The starting design is an antibody Fv directed at the MbtH protein of Streptomyces. It sits with its heavy-chain loops spread over a strand, a helix and the neighbouring loops of the target, while its light chain reaches the start of that helix and the N-terminal region. All structures here are modelled, so every effect on binding should be read as a prediction rather than a measurement.

Target sequence: MDENTRYQVLRNDEEQYSLWPADIEVPAGWQPVGKEGTEAECSAYVDEVWTDMRPKSLRERMENAGA

Starting design: VH: QVQLVQSGAEVKKPGASVKVSCKAFGYSFTNSQMHWVRQAPGQGLEWVGWIIVLFGFPRYAQKFQGRVTMTRDTSISTAYMELSRLRSDDTAVYYCARKAFGGGGKGDSWGQGTMVTVSS VL: DIQMTQSPSSVSASVGDRVTIACQASQYISNNLNWYQQRPGKAPQLLIYAASNLYSGVPSRFSGSGSGTDFTLTINSLQPEDFATYYCQQRYSLPPTFGGGTKLEIK

The predicted pose of the binder on its target:
Amino acid sequence: MDENTRYQVLRNDEEQYSLWPADIEVPAGWQPVGKEGTEAECSAYVDEVWTDMRPKSLRERMENAGA
Amino acid sequence: QVQLVQSGAEVKKPGASVKVSCKAFGYSFTNSQMHWVRQAPGQGLEWVGWIIVLFGFPRYAQKFQGRVTMTRDTSISTAYMELSRLRSDDTAVYYCARKAFGGGGKGDSWGQGTMVTVSS
Amino acid sequence: DIQMTQSPSSVSASVGDRVTIACQASQYISNNLNWYQQRPGKAPQLLIYAASNLYSGVPSRFSGSGSGTDFTLTINSLQPEDFATYYCQQRYSLPPTFGGGTKLEIK
């Protein structure tokens, strides 16, 4: 049934990433980054771009505490 | 390190349901996909479905539509697969398998498997 | 669904031999092809992703090649621990189907 399902990459305000079907309304709090493709292509993109996986707010608190 | 620990073997009658659990350790549970794959005795691997863990969003192989439900409980880092209306050809080892998002794509891990036997 | 055809279904080889396993997709899948090793009684383990990339910790005697529809796993200088069944899997479209497997027996 979903043989040709396309995915897109989403990002939230905490700079976290996930995949989402391209044809379904995007969940609240998440925005497309402009990458679409197969599950494998989108997953590979996320693997490459999401290197510091801490939520942005935590990352900033740790940096301020060390500063 | 990363570990997926599945619930124990199940013996069921035709028409019953089974719910297999998969508890994750050693990584961020919500930053992953959880796949379910089964293997009948002496046979190859068959994909059952997956869940985007963060959203609780599942997709199932067409063969299992209407009989399978995949869920998770993020408070205990556990994924579940429930298969209903069991029949003898559902006898298989059921694996959970993690695909991590991010971090260079290093997260591929499998649980130890759960044998589900359906006998008349 | 995309059908994945593996050949051979089984092979016997000696330690030190070179073994080649083929996998053919029923339609174009670009390089979206994984190879898994399954030792007896164990869960499968990823060897190769995206047709040709070695997964972390996998010995360099394993290699993958191909794109489109025809793919190959090669094991150079076969070792006793390579006794296992090997599966390809396409990740191009759902469902991400597996090949039928190739059982490698060490003489």
């Amino acid at each position: 049934m979903d043989e040709n399902t396309r995915y897109q990459v989403l990002r939230n305000d905490e700079e976290q990433y996930s995949l989402w079907p391209a044809d379904i309304e995007v969940p609240a709090g998440w925005q497309p980054v402009g990458k679409e493709g197969t599950e494998a292509e989108c997953s590979a993109y996320v693997d490459e771009v999401w290197t510091d996986m801490r939520p942005k707010s935590l990352r900033e608190r740790m940096e301020n505490a060390g500063a | 390190q990363v570990q997926l620990v599945q619930s124990g073997a199940e013996v069921k009658k035709p028409g019953a349901s089974v719910k297999v659990s998969c508890k994750a350790f050693g990584y961020s549970f919500t930053n992953s996909q959880m796949h379910w794959v089964r293997q009948a005795p002496g046979q190859g691997l068959e994909w059952v479905g997956w869940i985007i863990v963060l959203f609780g969003f599942p997709r199932y192989a067409q063969k299992f539509q209407g009989r399978v439900t995949m869920t998770r409980d993020t408070s205990i880092s556990t994924a579940y697969m429930e298969l209903s209306r069991l029949r003898s050809d559902d006898t298989a080892v059921y694996y959970c398998a993690r695909k991590a998002f991010g971090g260079g794509g290093k997260g591929d891990s499998w649980g130890q498997g759960t044998m589900v036997t359906v006998s008349s | 669904d995309i059908q994945m055809t593996q050949s051979p279904s089984s092979v016997s080889a000696s330690v030190g031999d070179r073994v080649t396993i083929a996998c053919q997709a029923s339609q174009y899948i670009s390089n979206n092809l994984n190879w898994y090793q399954q030792r007896p009684g164990k869960a499968p383990q990823l060897l190769i992703y995206a047709a040709s990339n070695l997964y972390s910790g996998v010995p360099s005697r394993f290699s993958g090649s191909g794109s489109g529809t025809d793919f190959t796993l090669t094991i150079n200088s076969l070792q006793p621990e390579d006794f296992a069944t090997y599966y390809c899997q396409q990740r191009y479209s759902l469902p991400p189907t597996f090949g039928g497997g190739t059982k490698l027996e060490i003489k």

Binder residues carry H: for the heavy chain or L: for the light chain, and target residues have no prefix. Numbering runs sequentially along each chain.

In CDR-H2, H:Leu54, H:Phe55 and H:Phe57 cover a largely nonpolar patch that includes Trp20, Pro21, Ile24, Pro27 and Trp30. CDR-H3 places H:Phe101 against Leu19 and Trp50, pairs H:Lys99 with Asp47, and makes backbone hydrogen bonds to Asp47 and Trp50 through a run of glycines. The light chain rests on Glu3, Tyr7 and Ala40.

What happens with H:I52E + H:G105F, where the isoleucine only grazes Ser18 and Leu19 and the glycine just reaches Asp47? The pair is predicted to impair binding, and the starting design remains the parent sequence. The variant cannot be placed reliably on the target, so contacts offer no explanation. A charge beside a nonpolar patch or added bulk in a glycine-rich loop could each be responsible.

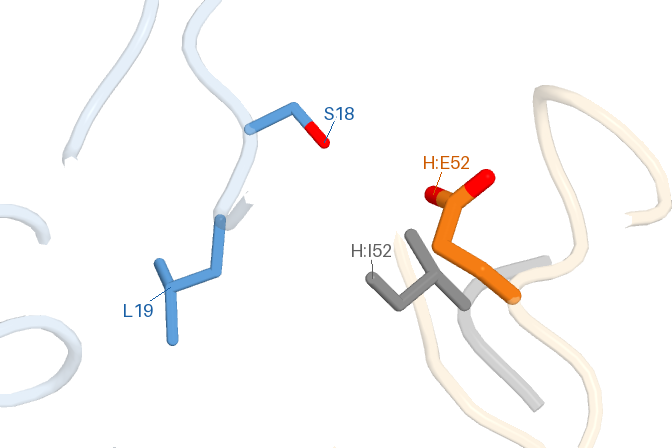
H:I52E is shown near Ser18 and Leu19, with the old side chain gray, the new one orange and target residues blue. Throughout, dashed lines are the polar contacts of just the one model drawn; the text follows the consensus of the predictions, so the two can differ.

How does H:Q33L fare, given that this CDR-H1 glutamine hydrogen-bonds to Glu39 on the target helix? Predicted affinity rises sharply, and the variant becomes the parent sequence. The leucine packs against Glu39, H:Phe101 gains contact with Ser18, and L:Leu94 leaves Tyr7. Glutamate has a nonpolar stem beneath its charged tip, and close packing here may be worth more than a hydrogen bond that water could also supply.

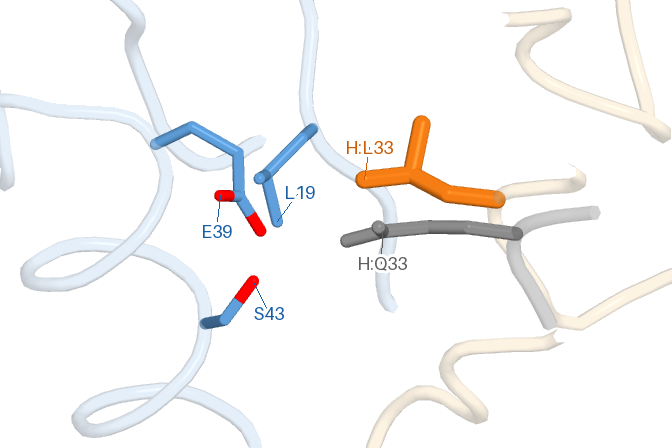
H:Q33L is shown with Leu19, Glu39 and Ser43.

What follows from H:I52M + H:F101L, when the isoleucine skims the strand from Ser18 to Pro21 and the phenylalanine lies against Ser18, Leu19 and Trp50? The modelled interaction gets weaker, so neither mutation is kept. Methionine settles on Leu19, Trp20 and Pro21, while the new leucine touches Leu19 and Ser43 but no longer Ser18 or Trp50. Losing the aromatic contact may outweigh the methionine's packing, although the two effects cannot be separated.

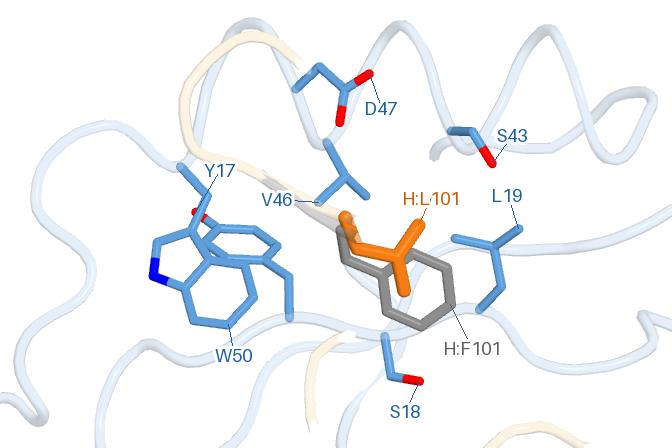
H:F101L is shown among residues including Ser18, Leu19, Ser43 and Trp50.

And if H:F101D alone replaces that ring on Ser18, Leu19 and Trp50? Predicted affinity falls steeply. The aspartate rests on Ala40 instead, and the backbone bonds from H:Gly103 to Trp50 and from H:Gly104 to Asp47 disappear. A short, charged side chain probably suits neither the nonpolar surface nor the nearby acidic Asp47, unsettling the rest of the loop.

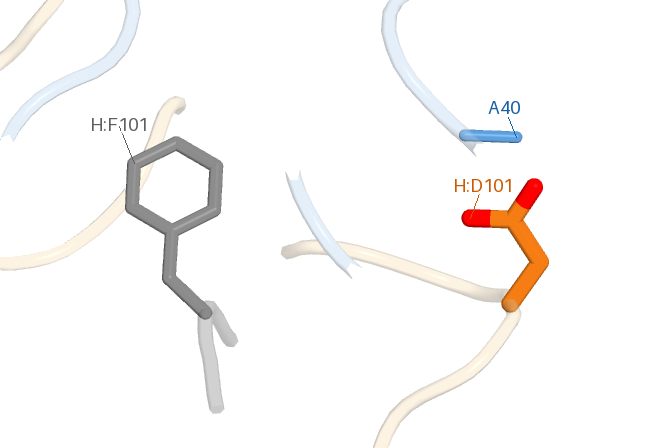
H:F101D is shown beside Ala40, with the old binder laid onto the new pose.

What does L:R91K do in CDR-L3, where the arginine forms a salt bridge with Glu39? This variant is inferior by the score and is set aside. Lysine keeps the salt bridge, but H:Trp50 loses its packing against Glu39, while contacts with Val46 and Thr5 appear elsewhere. These mixed changes give no clear cause, though they show that preserving a charge pair need not preserve its surroundings.

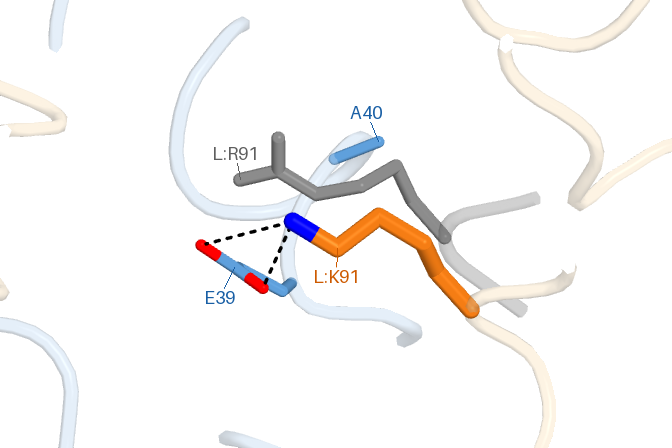
L:R91K is shown with Glu39 and Ala40.

What is the effect of H:L33G, which removes the side chain lying against Glu39? The mutation is predicted to impair binding, and leucine stays. Glycine makes no lasting contact with the target. Taken with the glutamine comparison, this suggests that the position benefits from nonpolar bulk filling the space beside the helix.

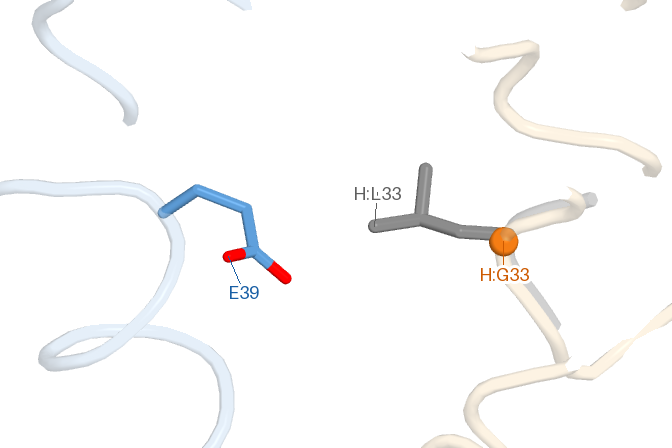
H:L33G is shown next to Glu39.

How does the design respond to L:P96Y, at a CDR-L3 proline with no consistent target contact? The modelled interaction gets stronger, and the tyrosine joins H:Leu33 in the parent sequence. Its ring lies against Glu39, and L:Ser93 gains a hydrogen bond to Thr5. The larger side chain plausibly spans a gap that proline left open.

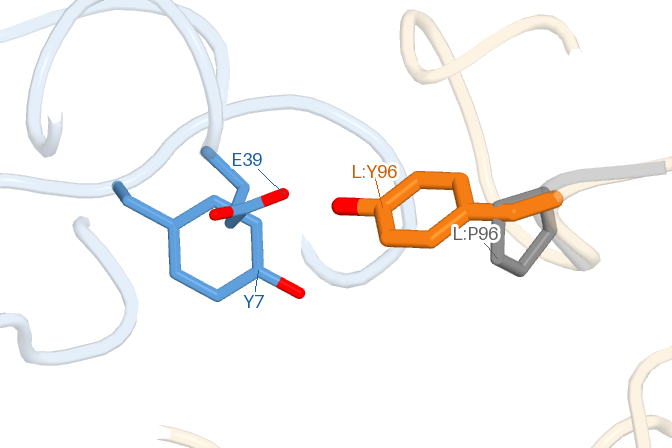
L:P96Y is shown with Tyr7 and Glu39.

What comes of H:L54K + H:G102F, which replaces a leucine resting on Trp30 and a glycine whose backbone bonds to Asp47? The variant is far inferior by the score. The binder shifts on the target: lysine only brushes Trp20, the phenylalanine's backbone bonds to Ser18, and H:Asn31 and H:Leu33 come away from Trp50 and Glu39, respectively. A bulky ring may not fit this turn of CDR-H3, but the lysine could share the blame.

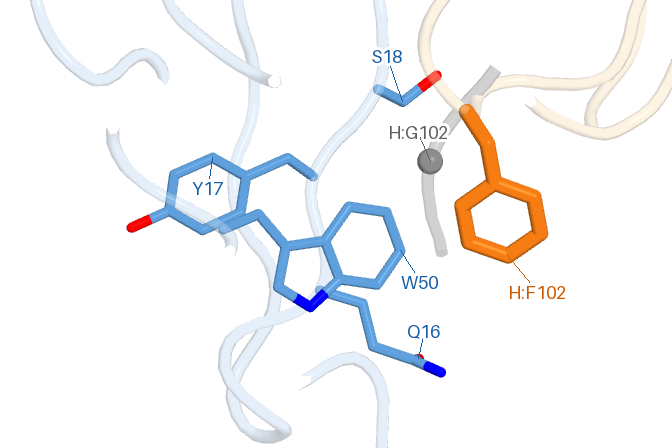
H:G102F is shown with Gln16, Tyr17, Ser18 and Trp50, the old binder laid onto the new pose.

Where does H:F101E + H:G104R lead, with the phenylalanine now touching Ser18, Leu19, Val46 and Trp50, and the glycine bonded backbone to backbone with Asp47? Predicted affinity falls, and the parent sequence stands. Arginine preserves the backbone bond. Glutamate hydrogen-bonds to Ser43 but gives up the ring's packing and brings a negative charge close to Asp47, while light-chain contacts with Asn4 and Thr5 are lost. Repulsion and lost packing are likely contributors, though neither mutation is tested alone.

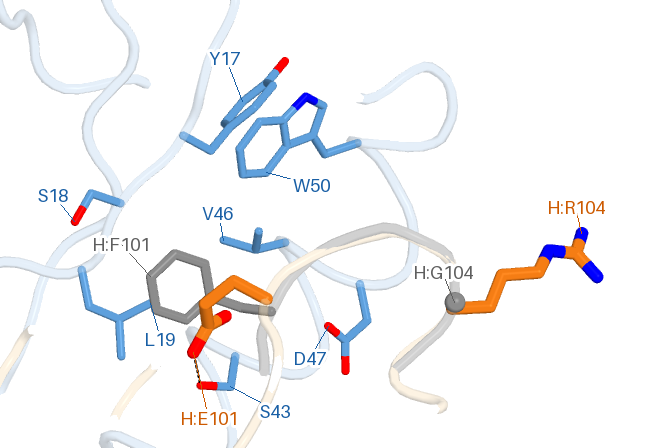
H:F101E + H:G104R is shown with residues including Leu19, Ser43, Asp47 and Trp50.

What about a positive charge, H:F101R, in place of the same ring on Ser18, Leu19, Val46 and Trp50? The modelled interaction gets much weaker. Arginine forms a salt bridge with Asp47, bonds to the backbone of Trp50 and lies along Trp50 and Met53. However, H:Lys99 and H:Gly102 lose their links to Asp47, and H:Gly103 loses its bond to Trp50. The arginine seems to compete for partners the loop already had while abandoning Leu19 and Val46.

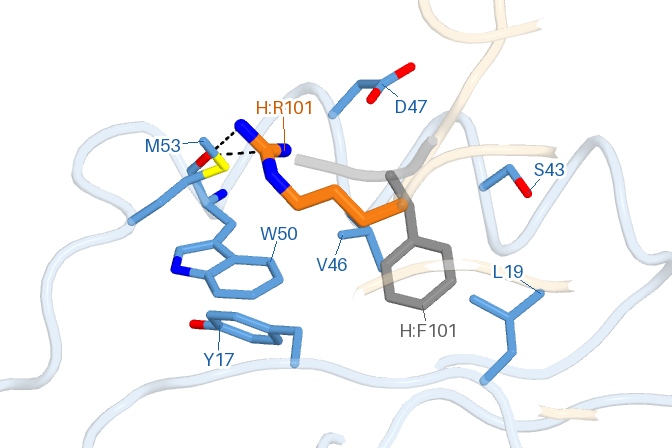
H:F101R is shown with residues including Leu19, Asp47, Trp50 and Met53.

How does L:L94G turn out, given that the leucine both touches Asn4 and shares a backbone hydrogen bond with it? Predicted affinity is about the same, and the parent sequence keeps its leucine. Glycine retains only a faint contact with Asn4, and L:Tyr96 no longer packs against Glu39. The leucine's hold on the N-terminal region therefore appears to contribute little.

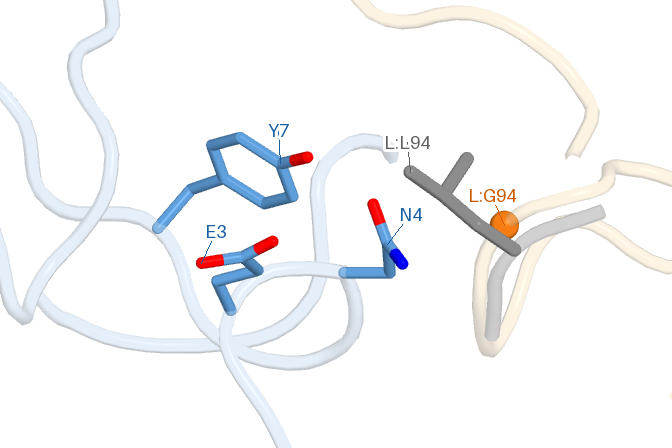
L:L94G is shown with Glu3, Asn4 and Tyr7.

What results from H:R59L + L:S93D, where the arginine lightly touches Glu3, Pro21, Asp23 and Ile24 and the serine hydrogen-bonds to Thr5? The variant is roughly level by the score and is not carried forward. Leucine meets Tyr7, and aspartate packs against Asn4 while bonding to the side chain and backbone of Thr5. Meanwhile, L:Tyr92 leaves Thr5 and L:Leu94 leaves Asn4, so gains and losses may simply cancel.

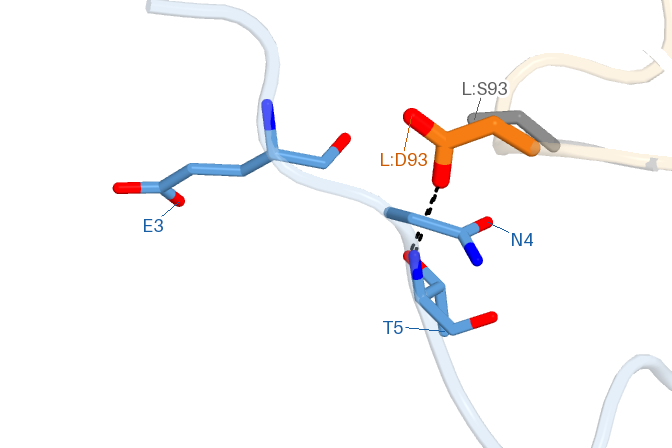
L:S93D is shown with Glu3, Asn4 and Thr5.

What happens when H:F101Y + L:R91E adds a hydroxyl to the ring on Ser18, Leu19, Val46 and Trp50 and reverses the charge paired with Glu39? The combination is predicted to improve binding, and both mutations enter the parent sequence. Tyrosine keeps the ring's contacts, adds Ser43 and hydrogen-bonds to Ser18. Glutamate merely skirts Thr38 and Ala40, so the salt bridge to Glu39 is gone, as is the one from H:Lys99 to Asp47. Elsewhere, H:Leu33 reaches Leu19, H:Ile52 packs against Pro21 and H:Trp50 bonds to Tyr7. A ring that adds a hydrogen bond without sacrificing packing is an appealing explanation, but the credit belongs to the pair.

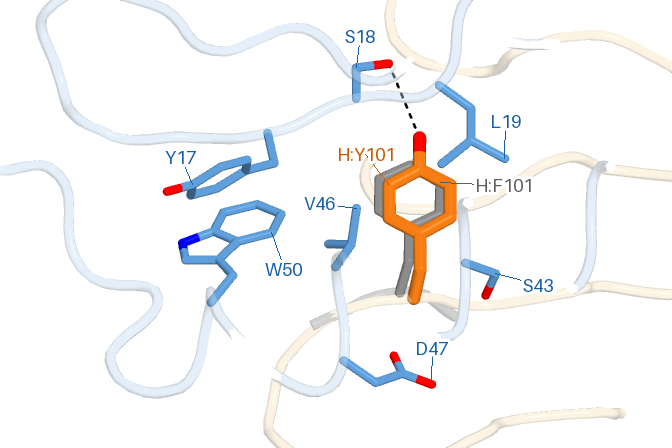
H:F101Y is shown with residues including Ser18, Leu19, Ser43, Val46 and Trp50.

How does H:N31L fare in CDR-H1, where the asparagine sits against Trp50 and Met53? Predicted affinity falls by a wide margin. Leucine touches the same residues, and H:Leu33 loses contact with Leu19, which hardly accounts for so large an effect. Nonpolar neighbours evidently do not guarantee that a nonpolar replacement will be favored.

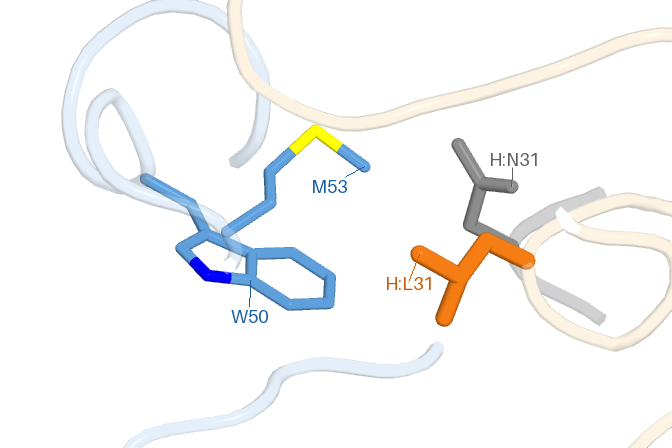
H:N31L is shown with Trp50 and Met53.

What does H:G104P bring, at a glycine that now only grazes Asp47 and Trp50? It is predicted to impair binding severely. Proline makes no stable target contact, although H:Lys106 comes to rest on Asp47. Because proline restricts the backbone and lacks an amide hydrogen, it may prevent a loop shape that glycine allows.

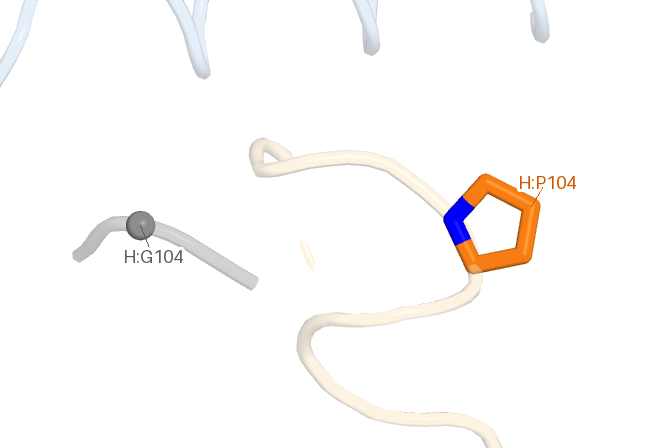
H:G104P is shown with the old binder laid onto the new pose and no target residue close enough to draw.

What is the outcome of H:I52V + H:F55V, with the isoleucine lying on Trp20 and Pro21 and the phenylalanine among Ser18, Trp20, Pro27 and Trp30? The modelled interaction gets far weaker, and both original residues stay. H:Val52 scarcely reaches Ser18 and Leu19, while H:Val55 holds on to Trp20 alone. The smaller side chains probably leave the nonpolar patch poorly covered, though their separate shares are unknown.

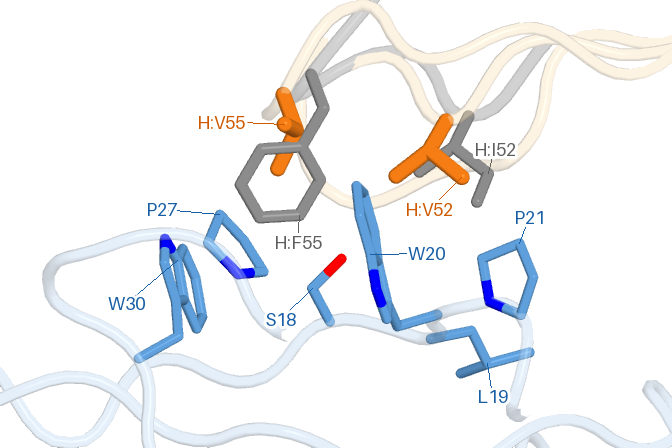
H:I52V + H:F55V is shown with Ser18, Leu19, Trp20, Pro21, Pro27 and Trp30.

How does H:L54I compare, moving the branch point of the side chain that rests on Trp30? Predicted affinity is essentially unchanged, and leucine is retained. Isoleucine makes only glancing contact with Ser18 and Trp30, which suggests that this position tolerates a looser fit from a similar nonpolar residue.

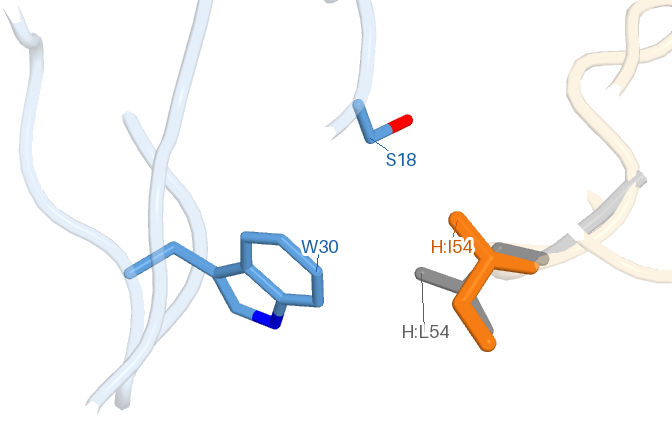
H:L54I is shown with Ser18 and Trp30.

The best design in the series carries H:Q33L + H:F101Y + L:R91E + L:P96Y. It is far superior to the starting design by the score, and its interface is modelled with confidence.

Final design: VH: QVQLVQSGAEVKKPGASVKVSCKAFGYSFTNSLMHWVRQAPGQGLEWVGWIIVLFGFPRYAQKFQGRVTMTRDTSISTAYMELSRLRSDDTAVYYCARKAYGGGGKGDSWGQGTMVTVSS VL: DIQMTQSPSSVSASVGDRVTIACQASQYISNNLNWYQQRPGKAPQLLIYAASNLYSGVPSRFSGSGSGTDFTLTINSLQPEDFATYYCQQEYSLPYTFGGGTKLEIK

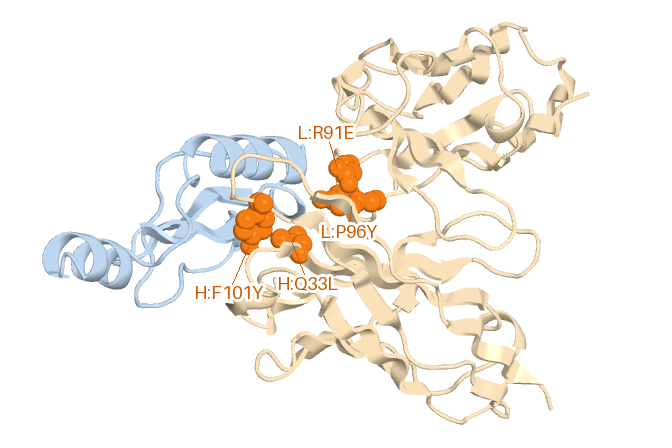
The whole final complex is shown with the target pale blue, the binder pale orange and the side chains that differ from the start as orange spheres.

Against this target, the predictions favor an aromatic residue at H:101, lying on Ser18, Leu19, Val46 and Trp50. The best design uses tyrosine there, accompanied by L:Glu91. Around Glu39 they favor side chains that fill space, namely leucine at H:33 and tyrosine at L:96. The patch around Trp20 and Trp30 appears best covered by large nonpolar residues, as supplied by H:Ile52, H:Phe55 and H:Phe57, with either leucine or isoleucine at H:54. Asparagine is preferred to leucine at H:31, and the CDR-H3 glycines are best retained, probably because they let the backbone approach Asp47 and Trp50. Light-chain contacts with the N-terminal region seem more forgiving.

The predictions argue against a charge of either sign at H:101, proline at H:104, stripping the side chain from H:33, and shrinking H:52 and H:55 together. They also disfavor the variants that combine a new charge in CDR-H2 with a bulky ring in the glycine run, and they give no support to gaining a salt bridge at the expense of aromatic packing and backbone hydrogen bonds.